User: How does this starting antibody Fv sit on its target, a demethylase from Alistipes or possibly one domain of it?

Target: MAQIVSNEKGFKVIHVETLDMWAIGSPAKCDYCTADMATPDGGYYIAVLNKIYCPQCYKRWLSEACRHPQDAPIEDRNYNTYRQIFYFK

Starting design: VH: EVQLVQSGAEVKKPGSSVKVSCKASGGTFSILGVSWVRQAPGQGLEWMGGIYLFADTTNYAQKFQGRVTITADESTSTAYMELSSLRSEDTAVYYCARLPLSEEYGFIWGQGTLVTVSS VL: NFMLTQPHSVSESPGKTVTISCTRSSGSFNKDFLYWYQQRPGSAPTTVIYRANKRPSGVPDRFSGSIDSSSNSASLTISGLKTEDEADYYCQSLDFSGMRLVFGGGTKLTVL

This is the structural model for those sequences.
């Protein structure tokens, strides 16, 4: 089941399973390192980037990332679209 | 409760084409993908191809590459499968099936469309 | 690329238990990609097991699924067999690398 994931910086993130990635036509490869995400650990959809990262790349990205106010409208649009696809409305 | 309703049965001559429609209701078709599967009389289920609407991609089984075209119209929540250069061995029931999300019970199947190819 | 192999037919008496096997030719099963369908003549397939061992709402708890990794085989088990269980049964998985569906050849269950 896809799940909303909280984080210490307030980014909008959804944890997705392999079937969720399949349903939208994702190759289930990390958008940063190309690691296979067709695994029980799945991937993390990062709305501000519109990308799916593996757990390792998500953790690294989160530790280095800074929020920018100009990104909020794009983050919210991406998040709301995929939240409707993967989650309760 | 998403439901898939397919177009009616067709009788075709060898060498012609058929286009089967699959309309989704009770949900958002444009969010998810559709696969097409056929079943010849007395035979098993055979995957033909699928379309993924958000990724804007279409995949075809090798056996049907060059003869099958799968398309969708998001405004009507309808997918289409067109099979050209029909032969008698293409006589089958053609099913559409909506791809599942991880929380769903699996594929949601249409009722099937019988296509009979005879001279 | 892999294939799924099922027995062509199985039979058993009402009230008994039957198991239908589905053997994967190469690579390991992913439980999230394993489905079982029931198909009666003239009808579309319906899901009886999803994600290897889960039942959709409305499917009796006498239907169960499992994977045996040592034989690389999945199983559909129907206990307390009823005459209405007579149908064709298909296992199905996903070849994620090829973005395609893979079906077993189907098993005809006869309830004697």
């Amino acid at each position: 089941m896809a799940q909303i994931v909280s984080n210490e910086k307030g980014f909008k993130v959804i944890h997705v399973e392999t079937l969720d990635m399949w349903a939208i036509g994702s190759p289930a490869k990390c958008d940063y390192c190309t690691a296979d995400m067709a695994t029980p650990d799945g991937g993390y959809y990062i709305a501000v980037l519109n990308k799916i990262y593996c757990p390792q790349c998500y953790k690294r990205w989160l530790s280095e990332a800074c929020r920018h106010p100009q990104d909020a409208p794009i983050e919210d649009r991406n998040y709301n679209t995929y939240r409707q696809i993967f989650y309760f409305k | 409760e998403v439901q898939l309703v397919q177009s009616g049965a067709e009788v075709k001559k060898p060498g012609s084409s058929v286009k089967v429609s699959c309309k989704a209701s009770g949900g958002t078709f444009s969010i998810l993908g559709v696969s097409w599967v056929r079943q010849a009389p007395g035979q098993g289920l055979e995957w033909m191809g699928g379309i993924y609407l958000f990724a804007d991609t279409t995949n075809y089984a090798q056996k049907f590459q060059g003869r099958v075209t799968i398309t969708a119209d998001e405004s009507t929540s309808t997918a289409y499968m067109e099979l050209s250069s029909l032969r008698s061995e293409d006589t089958a029931v053609y099913y559409c099936a909506r791809l599942p999300l991880s929380e769903e019970y699996g594929f949601i199947w249409g009722q099937g469309t019988l296509v009979t190819v005879s001279s | 690329n892999f294939m799924l192999t099922q027995p062509h037919s199985v039979s058993e008496s009402p009230g008994k238990t039957v198991t239908i096997s589905c053997t994967r030719s190469s690579g390991s099963f992913n439980k999230d990609f394993l489905y079982w369908y029931q198909q009666r003549p003239g009808s579309a397939p319906t899901t009886v097991i999803y994600r290897a061992n889960k039942r959709p709402s409305g499917v009796p708890d006498r239907f169960s699924g499992s994977i045996d990794s040592s034989s690389n085989s999945a199983s559909l088990t129907i206990s307390g067999l009823k005459t209405e269980d007579e149908a064709d049964y298909y296992c199905q998985s996903l070849d994620f690398s090829g973005m395609r569906l893979v079906f077993g050849g189907g098993t005809k269950l006869t309830v004697l």

Advisor: All structures and binding changes here come from a computer model's assessment of each variant, not from measurement. HC and LC mark the antibody's heavy and light chain residues, unmarked residues are the target's, and numbering is sequential along each chain.

The target's helical W22 is surrounded by HC Y52, HC L99, LC L94, LC F96 and LC M99. HC F54 and HC L101 rest against I85 and F86, respectively. HC S102 hydrogen-bonds to D20 and the M1 backbone, while LC R51 forms a salt bridge with E17.

User: What does HC I31->Y/HC Y52->I do?

Advisor: Computed binding is about level, so the start remains the running best. In CDR-H1, tyrosine gives previously unengaged HC 31 a hydrogen bond to Q84 and packing against Q84 and I85. In CDR-H2, isoleucine keeps G25 but trades W22 for I24. Gains and losses may cancel.

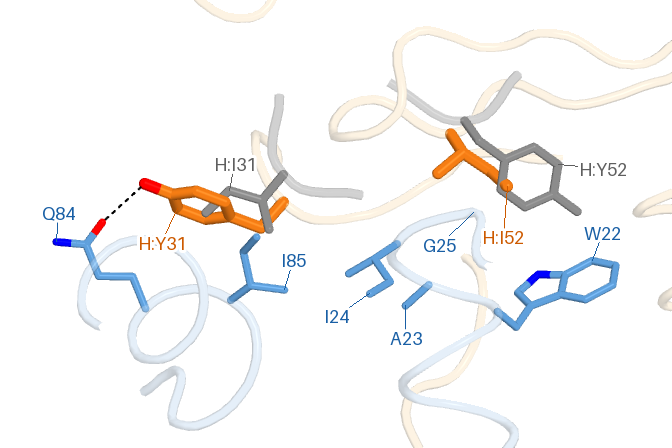
HC I31->Y/HC Y52->I near W22, I24, Q84 and I85, with old side chains gray, new ones orange and target residues blue. Throughout, dashed lines are the polar contacts of just the one model drawn; the discussion ignores those that don't recur across predictions.

User: And LC D32->L/LC F96->Y?

Advisor: Predicted binding hardly moves, and the mutant is not kept. Leucine in CDR-L1 removes a negative charge near E17 and touches T18, but the LC R51 salt bridge disappears. Tyrosine in CDR-L3 retains W22 and A38 while losing T18, P27 and A28.

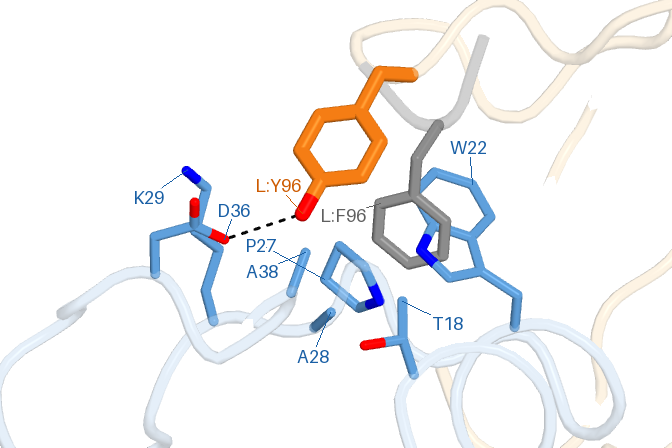
LC F96->Y with T18, W22, P27, A28 and A38.

User: What about HC S102->T/HC E103->P?

Advisor: This CDR-H3 pair is predicted to weaken binding. It replaces the serine bonded to M1 and D20 and a glutamate touching M1. Branching or backbone restriction might disturb the loop, but the mutant's placement is too uncertain to tell.

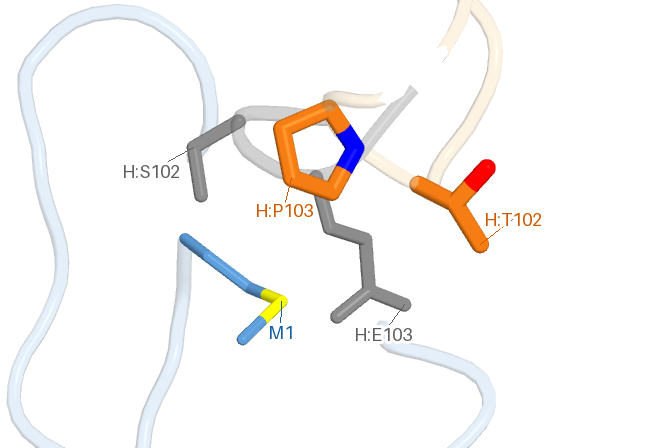
HC S102->T/HC E103->P near M1, with the old binder overlaid on the new pose.

User: How does HC Y52->D/HC L101->V fare?

Advisor: Computed binding goes down sharply. The original residues cover W22, G25 and F86, and no reliable new arrangement emerges. Putting a charge against that largely nonpolar surface may be costly, as may shortening the leucine.

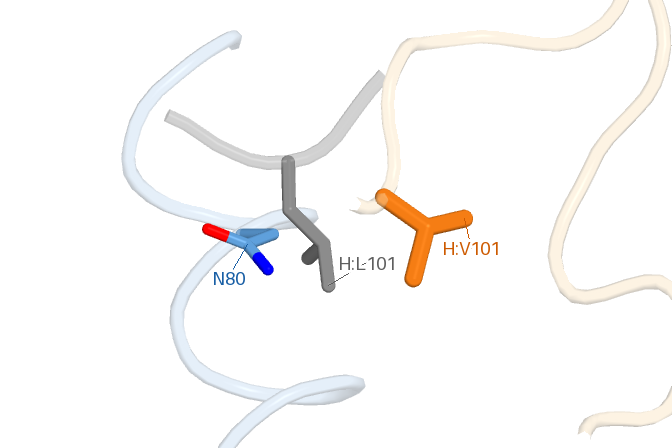
HC L101->V near N80, with the old binder overlaid on the new pose.

User: And HC S102->K/LC R100->W?

Advisor: Together they are expected to hurt. Lysine may not reproduce serine's short-range hydrogen bonds, and tryptophan adds a bulky ring where arginine only grazes W22. Their new contacts are unresolved.

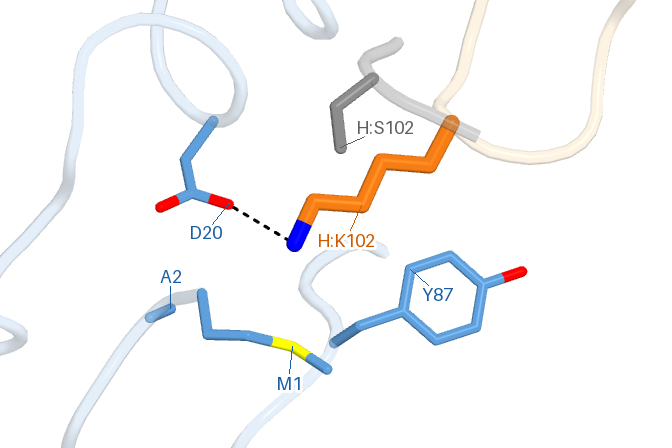
HC S102->K with M1, A2, D20 and Y87, with the old binder superimposed on the new pose.

User: What happens with HC L101->Y/LC D32->R?

Advisor: The pair is predicted to destabilize the complex. Arginine might seem a better neighbor for E17 than aspartate, while tyrosine could crowd leucine's place against F86. Without a dependable structure, neither idea can be checked.

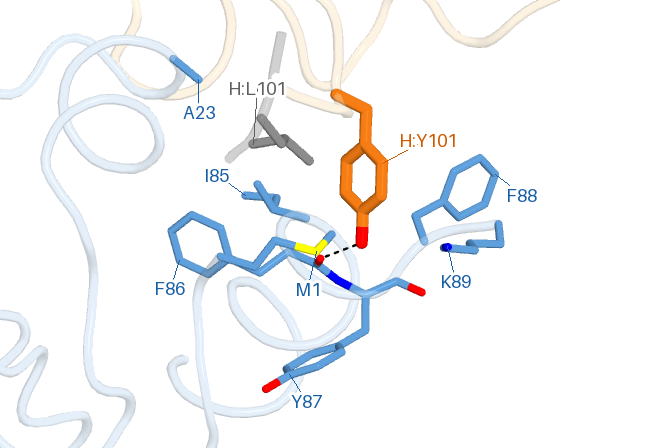
HC L101->Y among M1, A23, I85 and F86.

User: How about HC I31->V/HC F54->V?

Advisor: Little change in binding is predicted, so the start stays. HC V31 picks up I85, and HC V54 keeps I85 while adding I24. This patch appears to accept a smaller hydrophobic side chain.

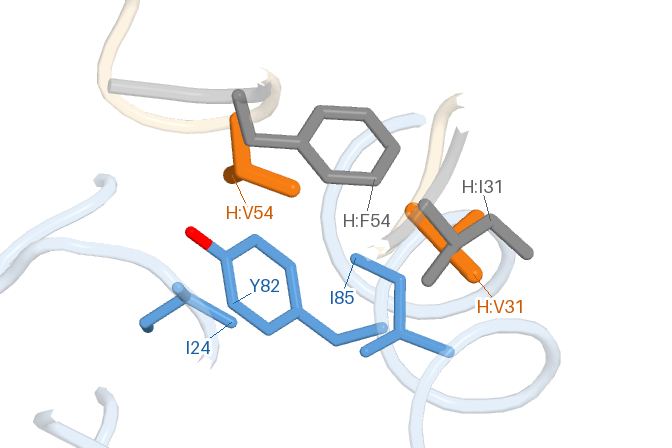
HC I31->V/HC F54->V beside I24, Y82 and I85.

User: And HC I31->A/HC S102->W?

Advisor: This is computed to be unfavorable. HC I31 has no stable contact to lose, so suspicion falls on replacing the small, hydrogen-bonding serine with a large ring, although the new geometry is uncertain.

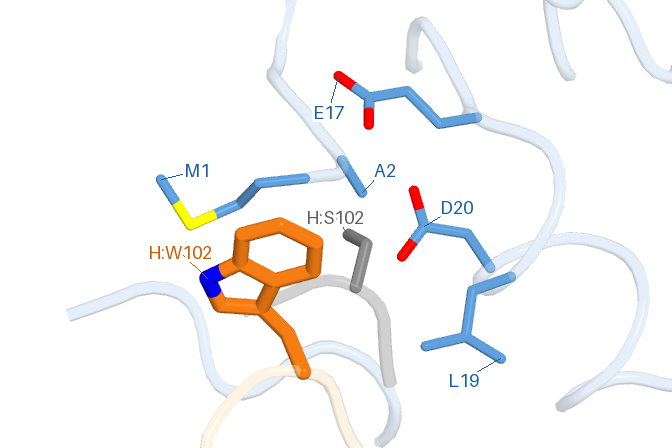
HC S102->W with M1, E17, L19 and D20.

User: What does HC Y52->G/LC R51->Y do?

Advisor: Computed binding drops, with no trustworthy placement. Glycine removes the ring lying against W22 and G25, and tyrosine in CDR-L2 cannot supply arginine's charge to E17. Either loss could matter.

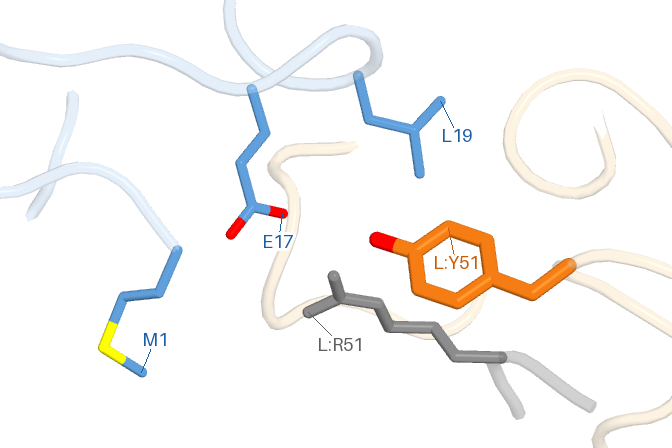
LC R51->Y near M1, E17 and L19.

User: What about HC E103->P/LC M99->Q?

Advisor: Weaker binding is predicted. The original glutamate touches M1, and the methionine lies against W22 and G25. Polar glutamine may suit that surface less well, but the model cannot place the mutant reliably.

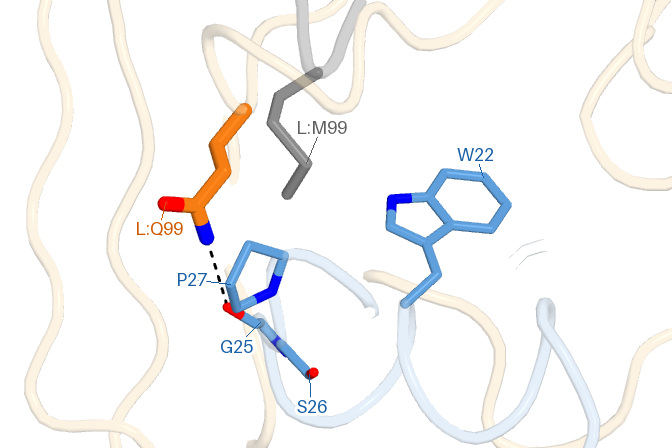
LC M99->Q beside W22, G25, S26 and P27.

User: And HC A55->W/LC M99->G?

Advisor: These are expected to hurt. Both original residues touch G25. Tryptophan may overfill alanine's space in CDR-H2, while glycine gives up methionine's packing against W22, though the resulting contacts are unclear.

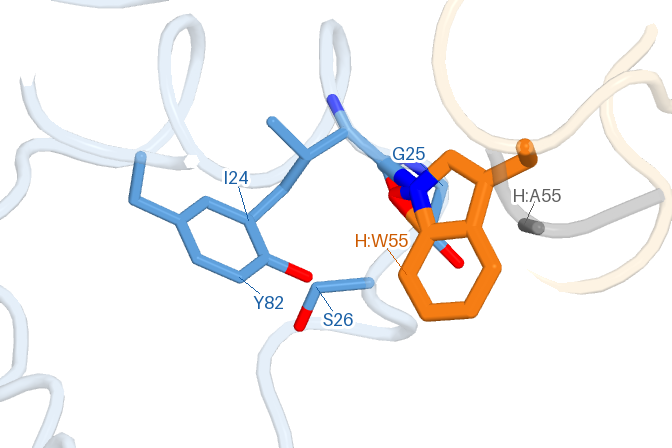
HC A55->W with I24, G25, S26 and Y82.

User: How does LC N30->V/LC F33->Y fare?

Advisor: It is computed to be roughly neutral, leaving the start as the running best. In CDR-L1, valine loses only asparagine's glancing contact with A38, and tyrosine covers T18 and L19 as phenylalanine does.

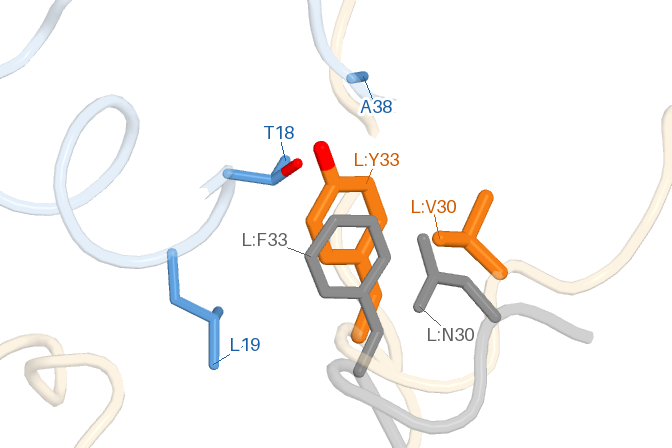
LC N30->V/LC F33->Y near T18, L19 and A38.

User: What about HC E103->P/LC F33->P?

Advisor: This mutant is predicted to strengthen binding and becomes the running best. HC P103 keeps M1 and adds L19, while LC P33 keeps T18 but releases L19. LC D32 now touches L19, and LC N30 hydrogen-bonds to T18 and the A38 backbone. HC S102 loses its M1 and E17 contacts and its backbone bond to D20.

The prolines may reshape their loops to fit. Since HC E103->P also appears in losing pairs, it cannot take the credit alone.

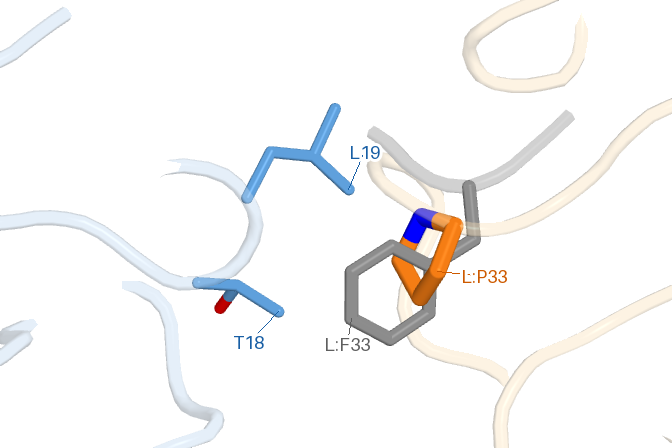
LC F33->P beside T18 and L19.

User: On that background, what does HC S30->N/LC N30->G do?

Advisor: It is predicted to destabilize the complex greatly. HC 30 has no persistent contact either way, whereas glycine erases the LC N30 bonds to T18 and A38. Those bonds probably matter now that the prolines are present.

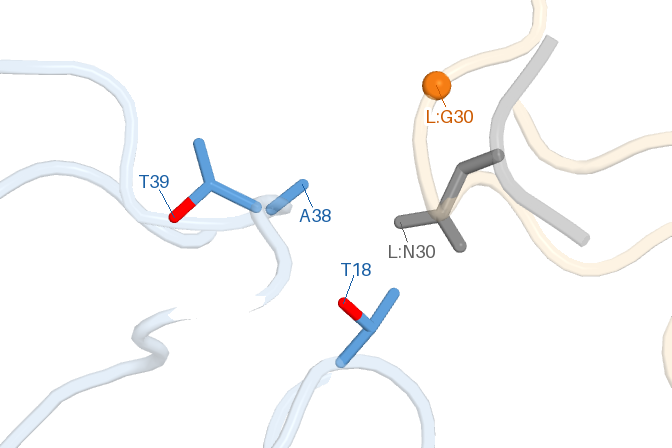
LC N30->G with T18, A38 and T39.

User: And HC F54->L/LC L94->P?

Advisor: Computed binding falls steeply, and the new pose is uncertain. In the running best, HC F54 meets I24, T81, Y82 and I85, and LC L94 meets W22. Given the earlier tolerance of valine at HC 54, proline distorting CDR-L3 is a plausible cause.

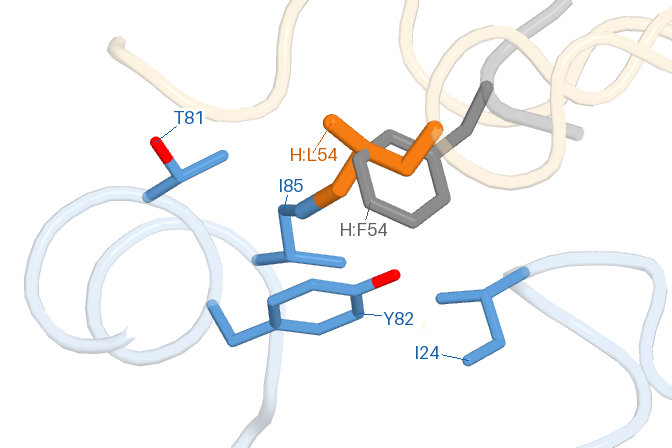
HC F54->L among I24, T81, Y82 and I85.

User: How about LC F96->Y/LC R100->T?

Advisor: This is expected to hurt badly. LC F96 nestles among T18, M21, W22, P27, A28 and A38, while LC R100 just brushes W22. The mutant's contacts are unresolved. The same tyrosine appears in an earlier neutral pair, so threonine or the changed background may be responsible.

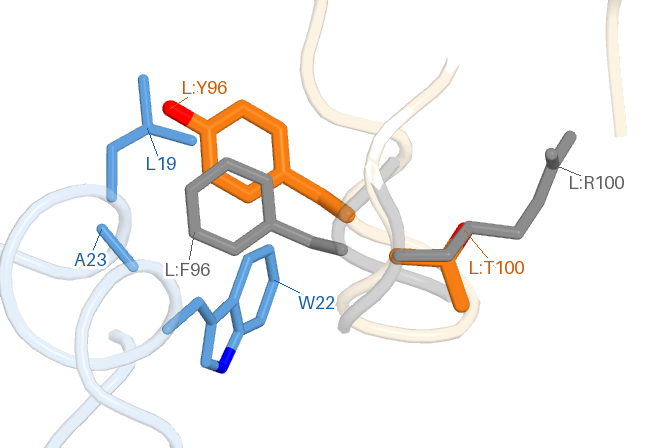
LC F96->Y/LC R100->T near L19, W22 and A23, with the old binder overlaid on the new pose.

User: What happens with LC N30->R/LC F96->S?

Advisor: Much weaker binding is predicted, with no convincing placement. The pair probably sacrifices both asparagine's bonds to T18 and A38 and phenylalanine's broad nonpolar packing.

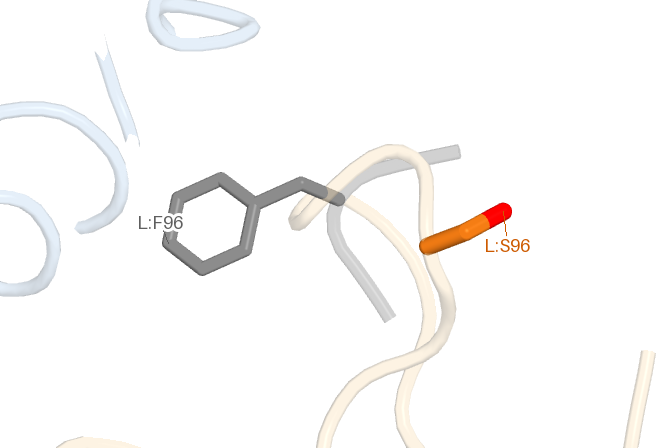
LC F96->S, with the old binder superimposed on the new pose and no target residue within drawing range.

User: And HC G106->R/LC L101->I?

Advisor: The pair is predicted to stabilize the complex greatly and becomes the running best. HC 106 makes no lasting target contact before or after, and isoleucine touches W22 as leucine does, so direct contacts do not explain the gain. However, HC Y105 now lies against M1 and L19 and hydrogen-bonds to D20. Replacing the flexible glycine next to it may reposition CDR-H3, though neither substitution is tested alone.

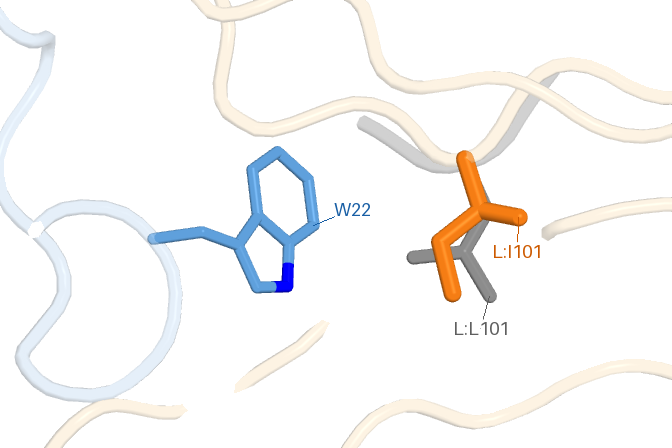
LC L101->I beside W22.

User: Which design is best overall, and what does this target want?

Advisor: The best carries HC E103->P/HC G106->R/LC F33->P/LC L101->I, with a confidently modelled interface and far stronger predicted binding than the start.

Final design: VH: EVQLVQSGAEVKKPGSSVKVSCKASGGTFSILGVSWVRQAPGQGLEWMGGIYLFADTTNYAQKFQGRVTITADESTSTAYMELSSLRSEDTAVYYCARLPLSPEYRFIWGQGTLVTVSS VL: NFMLTQPHSVSESPGKTVTISCTRSSGSFNKDPLYWYQQRPGSAPTTVIYRANKRPSGVPDRFSGSIDSSSNSASLTISGLKTEDEADYYCQSLDFSGMRIVFGGGTKLTVL

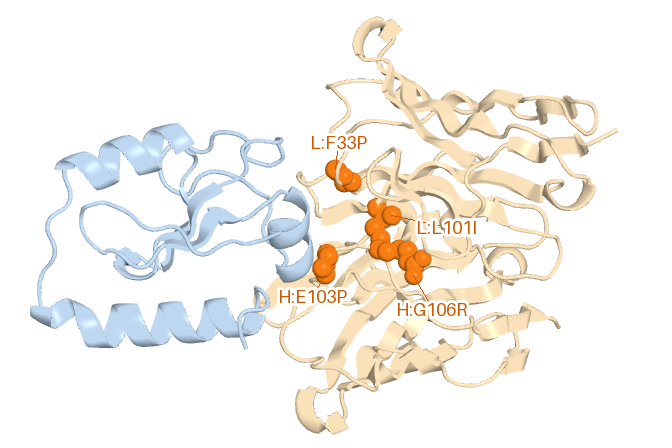
The whole final complex, with the target pale blue, the binder pale orange and side chains that differ from the start as orange spheres.

The predictions favor a hydrophobic enclosure for W22, built from HC L99, LC L94, LC F96, LC M99 and LC I101, with HC Y52 supplying a hydrogen bond. They also favor nonpolar side chains at HC 54 and HC 101, against the patch around I85 and F86.

Around that core, they favor precise polar partners: LC N30 for T18 and A38, HC Y105 for D20, and LC R51 for E17. Prolines at HC 103 and LC 33 and arginine at HC 106 may work by positioning their neighbors.

Judging from paired substitutions only, the changes to avoid are aspartate or glycine at HC 52, larger residues at HC 102, polar or backbone-altering replacements around W22, and loss of LC N30 once its hydrogen bonds form.